Designing a minibinder against ribonuclease VapC

The target is ribonuclease VapC from Pseudomonadota.

Target sequence: MLYVDTSVLVAALTHERRTTEMQEWLAAQPAGELAISKWVIAEFSAALSLKVRAGQLAPEHRADALAVFTELVEESFSVLPVSRLDFRTAARFADQHLTGLRSGGALHLAVAANHGAKVHALDRALVQAARALGVGAVLL

Starting binder sequence: MILYLTPENFHLLLFVARFGKWFPAGKKVLFIIPSGKEYDYKTAKAIVEKNPDATEEELKKIFFA

Backbone model:
Amino acid sequence: MLYVDTSVLVAALTHERRTTEMQEWLAAQPAGELAISKWVIAEFSAALSLKVRAGQLAPEHRADALAVFTELVEESFSVLPVSRLDFRTAARFADQHLTGLRSGGALHLAVAANHGAKVHALDRALVQAARALGVGAVLL
Amino acid sequence: MILYLTPENFHLLLFVARFGKWFPAGKKVLFIIPSGKEYDYKTAKAIVEKNPDATEEELKKIFFA
């Protein structure tokens, strides 16, 4: 099971330097192997709002990206719930202060670890923290 | 789902065409370009697959022609 970090979906569904690469990476994976958490849904919306505030994404183009994301999530991804155990595990990961892990990243790692999934991300700091915690992770 | 394409959101067509396994038999996707020409998922996928070495800009020219 491949846990897909929010950074990968933002790159694939907005215009970024690595958009084509991330689209091709996603397309190369077996559909039954891709997972996100409910946390990714919230983070994706927040990331697009940031791009709109920064003048990098027009509001009408945000609406298009959200529509495609919604279809993708409904049809192709396992959407993992965020459980009470996941929040407790995330707190234990965040207690490891030398990793620099923030609560959002800790939740990704907790959900992935509790489901035996490997995290795939563009965020180097998240991947480094995961590896320090013994959570499987790949920097794309 | 209906997407009205512009040069700025064309990457969404490419995603849908490349990520074809999310297109179940009962789900319909329609792309409409500024001229009013329509592309369904199957047609868009076929054009992208016929042009495996094309850049995004080259594919835009094909679709928006």

Every structure and binding outcome described here comes from computational prediction, not from measurement.

1. What does Leu3Ala do to the binder's first strand, where the leucine rests against target Asp64 and Val68? Prediction: The variant ranks lower than the starting design, which remains the incumbent. Alanine only grazes Asp64 and no longer reaches Val68, so it is probably too short to cover this part of the target helix.

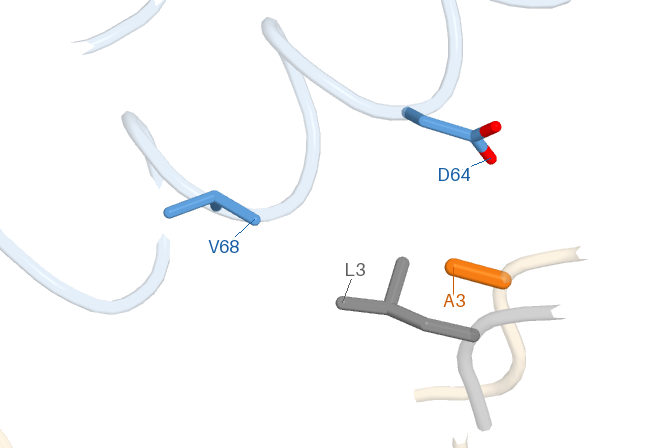
Leu3Ala is shown beside target Asp64 and Val68, with the old side chain gray, the new one orange and the target's residues blue. Here and below, any dashes link polar atoms that lie close in one sampled model; the text goes by what most predictions agree on, which may be fewer bonds.

2. How does Phe15Trp + Glu56Gly fare? In the binder's first helix, Phe15 lies against target Leu13, Gln23, Leu26, Val68 and Leu72, and its backbone hydrogen-bonds to Gln23. Binder Glu56 just brushes target His15. Prediction: The pair ranks far worse, and no reliable binding pose emerges. Tryptophan may be too bulky for the site, or glycine may loosen the binder's fourth helix, but this round cannot separate the two.

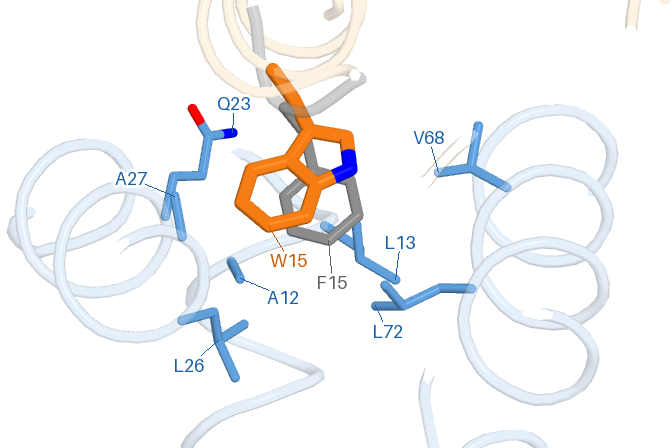
Phe15Trp is shown among target Leu13, Gln23, Leu26, Val68 and Leu72.

3. What if Phe15Ser puts a small polar residue on that same largely hydrophobic patch? Prediction: The ranking is essentially unchanged, and the incumbent stays. Serine gives up the ring's hydrophobic contacts but hydrogen-bonds to target Gln23 and the backbone of target Ala12, while binder Val16 settles against target Val68. These gains plausibly offset the loss.

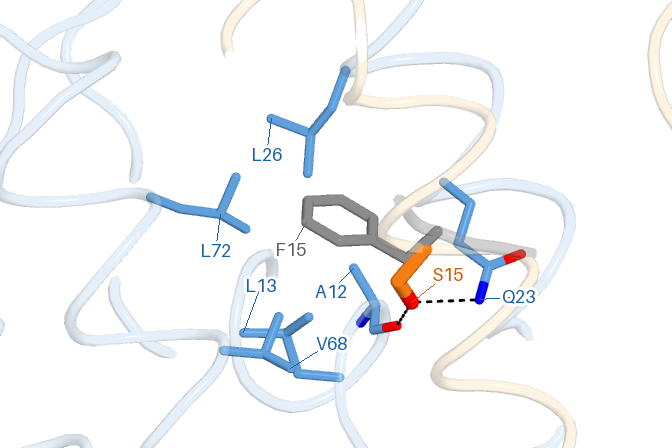
Phe15Ser is shown with target Ala12, Gln23, Val68 and Leu72.

4. Can Phe15His, with its polar ring, take over the phenylalanine's contacts with the target leucines, Val68 and Gln23? Prediction: This change is predicted to impair binding severely, leaving the binder's placement uncertain. Unlike serine, histidine may be long enough to push polar atoms into the hydrophobic patch, where they would lack hydrogen-bond partners.

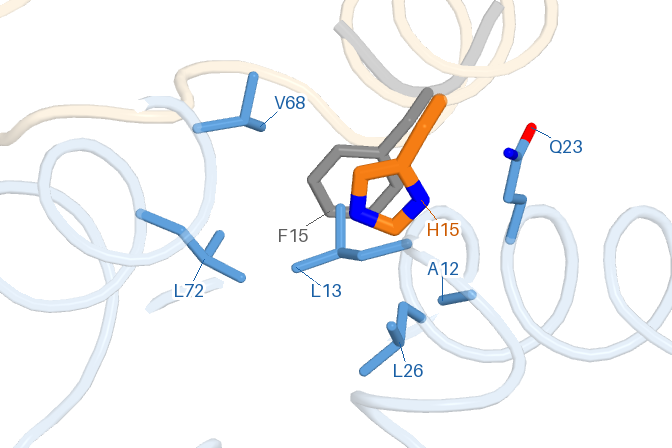
Phe15His, laid onto the earlier design's pose, is shown with target Leu13, Gln23, Leu26, Val68 and Leu72.

5. What follows from Asn9Asp, in a binder loop where the asparagine touches target His61 and hydrogen-bonds to target Asp64? Prediction: The design ranks worse. Aspartate still touches His61, but the hydrogen bond gives way to a negative charge next to Asp64. Repulsion between the two carboxylates is the likely cost.

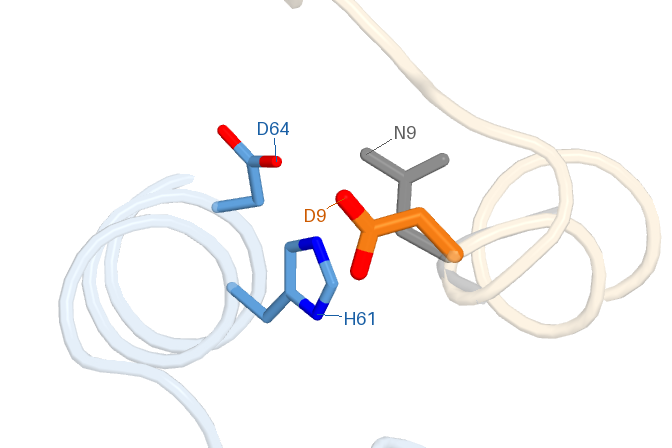
Asn9Asp is shown beside target His61 and Asp64.

6. How does Phe15Gln compare, with a flexible amide replacing the ring that meets target Leu13, Gln23, Leu26, Val68 and Leu72? Prediction: It ranks far lower and yields no dependable pose. As with histidine, a polar group may reach into hydrophobic surroundings that the shorter serine avoids.

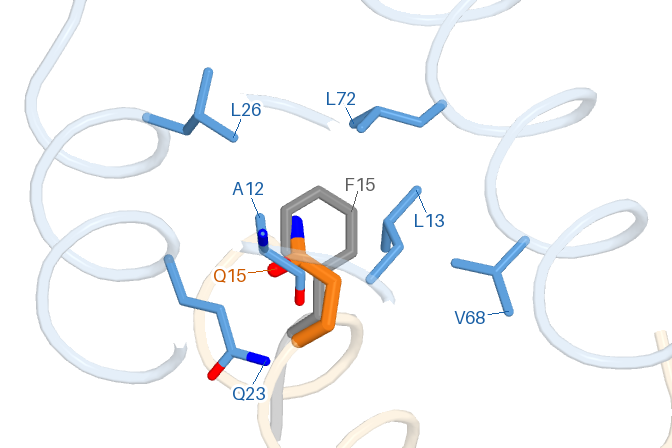
Phe15Gln is shown among target Leu13, Gln23, Leu26, Val68 and Leu72.

7. What happens with Glu8Lys + Leu14Phe, given that binder Glu8 leans on target His61 and binder Leu14 only skims target Gln23? Prediction: Together they are predicted to impair binding, and the complex cannot be modelled with confidence. Either the reversed charge or the added bulk could be responsible, and there are no trustworthy contacts to decide between them.

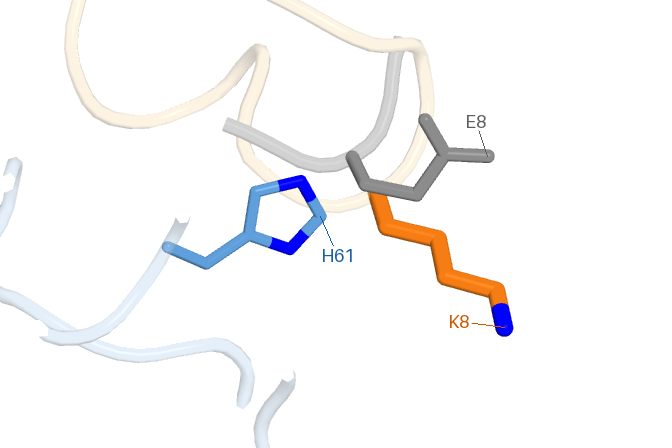
Glu8Lys is shown next to target His61.

8. Where does Phe15Gln + Trp22Tyr land? It replaces both the ring on the target's hydrophobic patch and a tryptophan in faint contact with target Glu75 and Ser76. Prediction: The variant ranks far worse, with no credible docked arrangement. Phe15Gln alone does much the same, so tyrosine evidently offers no rescue, though its own effect is unknown.

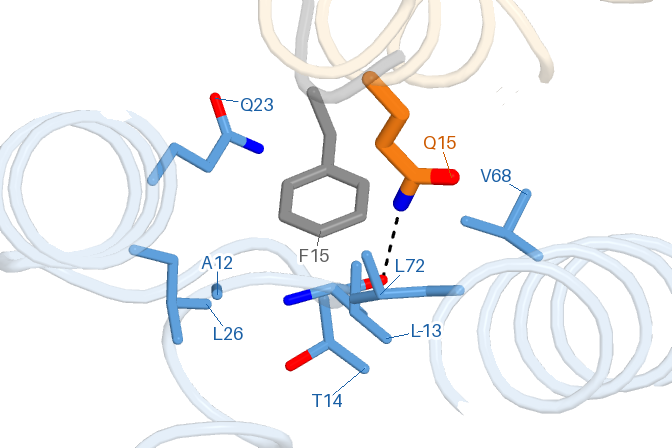
Phe15Gln is shown with target Leu13, Thr14, Gln23, Leu26, Val68 and Leu72.

9. What is the effect of Arg18Phe + Phe19Val? Binder Arg18 hydrogen-bonds to target Gln23, and binder Phe19 nestles among target Leu26, Ala27, Leu34, Leu72 and Ser76. Prediction: This pair ranks lower, and its pose is unresolved. Phenylalanine's side chain cannot supply arginine's hydrogen bond, and valine is smaller and less suited to a helix than the residue it replaces. Either could contribute.

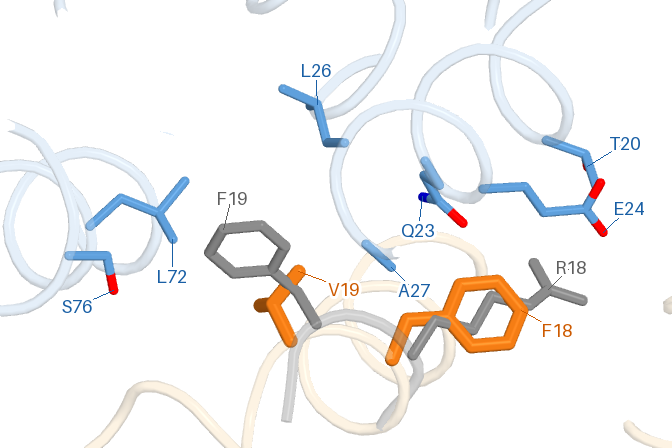
Arg18Phe + Phe19Val is shown with target Gln23, Leu26, Ala27, Leu72 and Ser76.

10. How does the binder respond to Trp22Lys + Val29Phe? Its Trp22 hardly reaches target Glu75 and Ser76, and its Val29, on the second strand, has no consistent target contact. Prediction: The design ranks far higher and becomes the incumbent. Lys22 hydrogen-bonds to the target backbone at Ala27 and Gln29, touches target Ala27 and Ala31, and bonds through its own backbone to target Ser76. Phe29 covers target Ala67, Val68 and Glu71. Elsewhere, binder Ala25 meets target Glu75, binder Lys28 forms a salt bridge with target Glu71, and binder Glu56 hydrogen-bonds to target His15. Lysine probably suits the exposed carbonyls at the end of a target helix, while phenylalanine adds hydrophobic contact, but neither change can be credited alone.

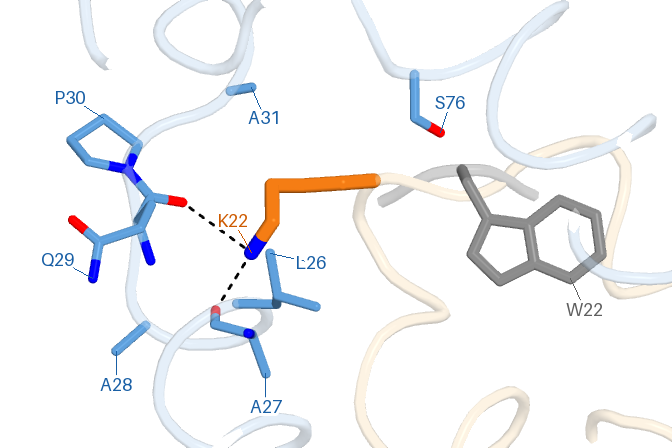
Trp22Lys is shown with target Ala27, Gln29, Ala31 and Ser76.

11. Does Leu3Ile matter, now that the leucine's only steady partner is target Asp64? Prediction: The variant ranks about level with the incumbent and is not kept. Isoleucine holds the Asp64 contact, as might be expected of a similar side chain. Binder Glu8 parts from target His61 and binder Glu56 from target His15, which suggests that neither contact is essential.

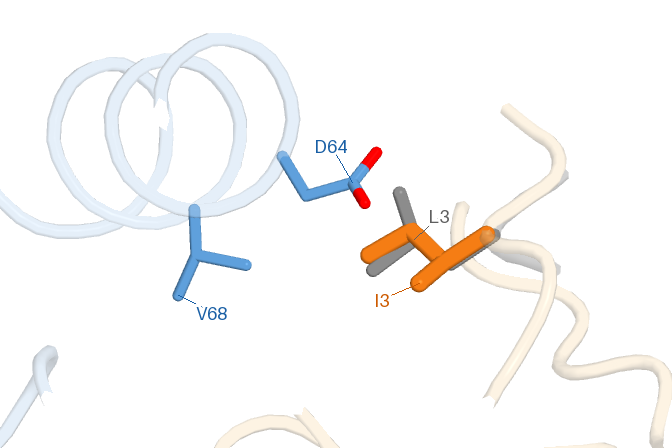
Leu3Ile is shown beside target Asp64 and Val68.

12. What about Leu3His, which sets a polar ring where leucine meets target Asp64? Prediction: It ranks worse. Histidine keeps that contact and adds a hydrogen bond to Asp64, but binder Phe23 loses touch with target Val68. A surface hydrogen bond competes with water and may not repay the lost hydrophobic packing.

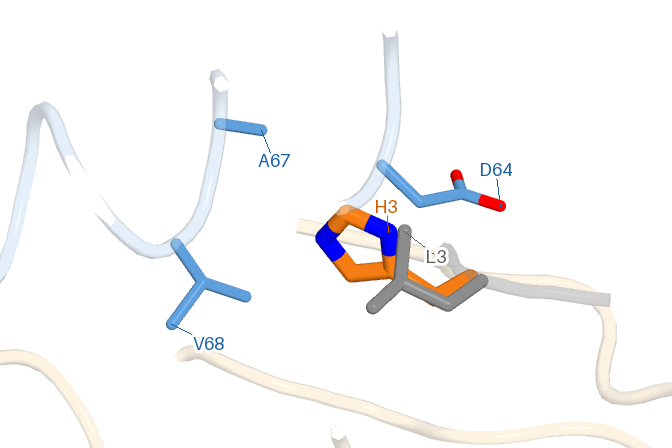
Leu3His is shown with target Asp64, Ala67 and Val68.

13. What comes of Phe19His, at the binder helix position that contacts target Leu26, Ala27, Leu34, Leu72 and Ser76? Prediction: The change is predicted to improve binding and is carried forward. His19 lies against target Gln23, Glu24 and Ala27, while binder Phe23 takes up target Leu26, Ala27 and Leu34. The gain may come from this division of labour, with histidine on the polar rim and another phenylalanine covering the hydrophobic surface.

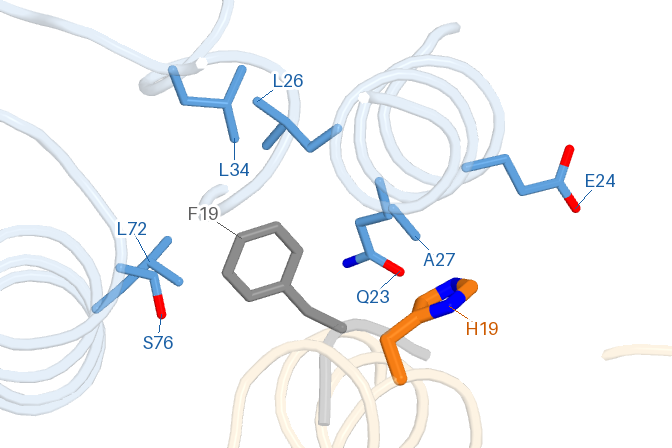
Phe19His is shown among target Gln23, Glu24, Leu26, Ala27 and Leu34.

14. Is His19Glu a match for the surface that histidine now touches, formed by target Gln23, Glu24 and Ala27? Prediction: It ranks far lower than the incumbent, without a convincing pose. A plausible cause is that glutamate gives up ring packing and brings a negative charge close to target Glu24.

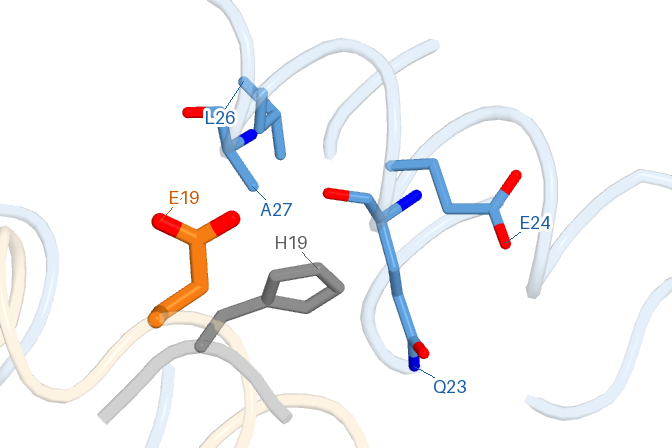
His19Glu is shown with target Gln23, Glu24, Leu26 and Ala27.

15. How does Lys22His perform, when the lysine touches target Ala27 and hydrogen-bonds to the backbone of target Gln29? Prediction: The change is predicted to impair binding greatly. Histidine nevertheless hydrogen-bonds to the target backbone at Ala27 and Gln29 and reaches target Pro30, Ala31 and Ser76. Binder His19 loses target Glu24 and binder Phe23 loses target Leu26, but the contacts do not explain so large a drop. Lysine's positive charge may matter at this helix end.

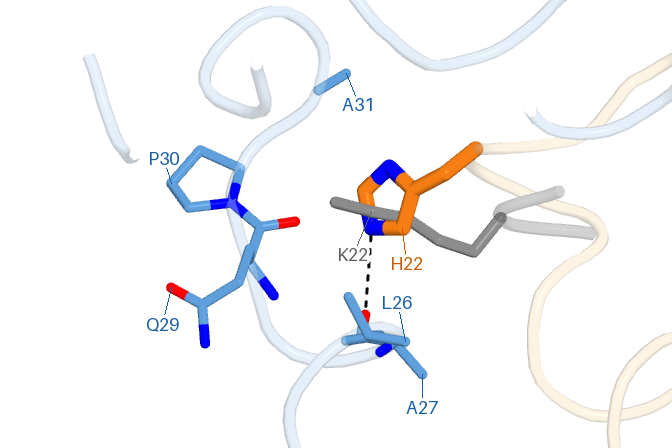
Lys22His is shown with target Ala27, Gln29, Pro30 and Ala31.

16. What does Leu3Lys bring, placing a positive charge where leucine rests on target Asp64? Prediction: The design ranks lower. Lysine forms a salt bridge with Asp64, yet binder Met1 separates from target Glu71, and binder Ala25 loses its packing and backbone hydrogen bond with target Glu75. The charge pair may shift the binder at the expense of these contacts.

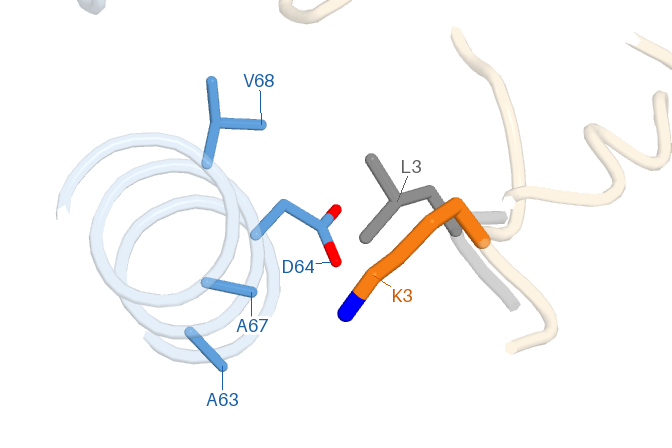
Leu3Lys is shown with target Ala63, Asp64, Ala67 and Val68.

17. How does Leu3Ile fare in an incumbent that carries His19, with the leucine still against target Asp64? Prediction: This time it ranks better and becomes the incumbent. Isoleucine touches the same residue and nothing shifts elsewhere, so the contacts offer no explanation. Its branched side chain favors strands and may steady this one, although the neutral result in round 11 suggests that any benefit depends on the surrounding design.

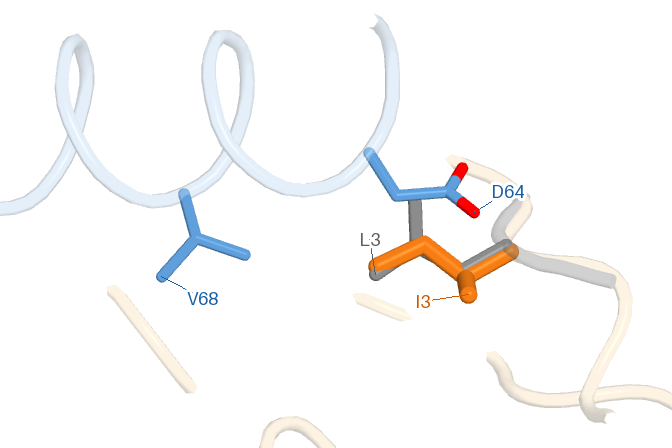
Leu3Ile is shown next to target Asp64 and Val68.

18. Does Glu56Asp make a difference in the binder's fourth helix, where glutamate makes only glancing contact with target Thr20? Prediction: The ranking holds roughly steady, and the incumbent keeps Glu56. Aspartate hydrogen-bonds to Thr20, but such a peripheral bond is probably worth little more than one to water.

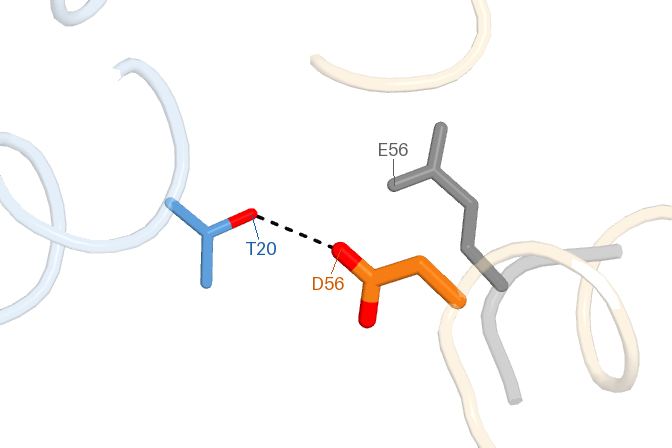
Glu56Asp is shown beside target Thr20.

19. What results from Ala25Arg in the binder's second helix? The alanine fits against target Glu71 and Glu75, and its backbone hydrogen-bonds to Glu75. Prediction: The variant ranks far worse. Arginine touches Glu75 without forming a salt bridge, the backbone bond disappears, and binder Phe23 loses target Leu26, Ala27 and Leu34. The long side chain likely pries apart a closely fitted region.

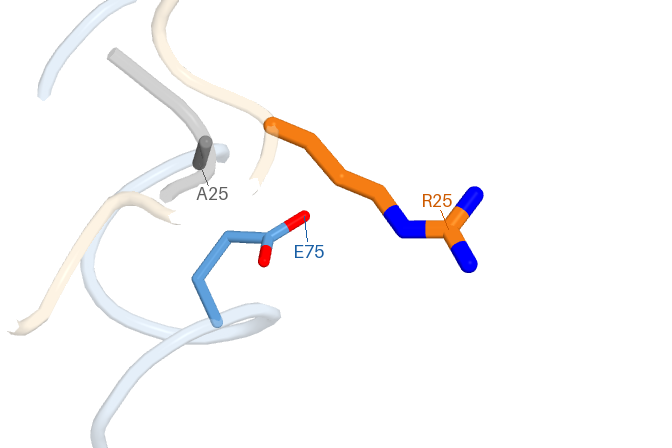
Ala25Arg is shown with target Glu75, the old binder laid onto the new pose.

The best design overall is the incumbent from round 17, carrying Leu3Ile + Phe19His + Trp22Lys + Val29Phe. It ranks far higher than the start, and its interface is predicted with confidence.

Final binder sequence: MIIYLTPENFHLLLFVARHGKKFPAGKKFLFIIPSGKEYDYKTAKAIVEKNPDATEEELKKIFFA

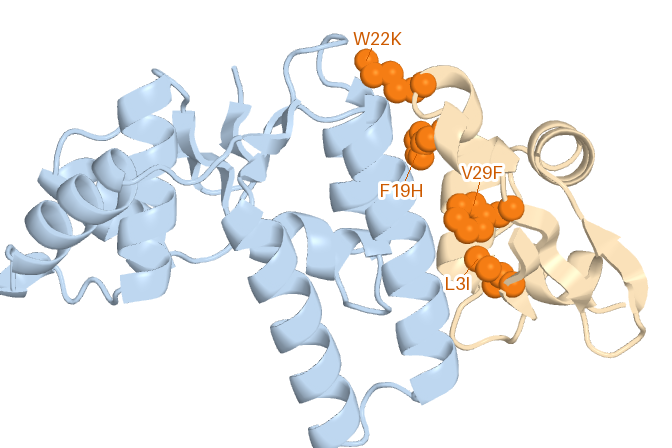
The whole final complex is shown with the target pale blue, the binder pale orange and the side chains that differ from the start as orange spheres.

The predictions favor a binder that covers the target's hydrophobic helical surface. Binder Leu12 and Phe15 sit around target Val68, binder Phe23 lies over target Leu26, Leu34 and Leu72, and binder Phe29 spans target Ala67, Val68 and Glu71. Polar residues line the edges: binder Thr6 and Asn9 hydrogen-bond to target His61, Asn9 also bonds to target Asp64, binder His11 bonds to the backbone of target Leu13, and binder Lys28 pairs with target Glu71. Among the binder side chains tried, the preferred ones are isoleucine at 3, a neutral amide at 9, histidine at 19 and a small alanine at 25, along with lysine at 22 and phenylalanine at 29, which enter together. Position 15 accepts serine about as well as phenylalanine.

The predictions disfavor acidic residues at binder positions 9 and 19, which face target carboxylates. They also weigh against histidine or glutamine at 15, histidine at 22, arginine at 25, and alanine, histidine or lysine at 3. On this surface, an added hydrogen bond or salt bridge does not by itself improve predicted binding, particularly when packing is lost elsewhere.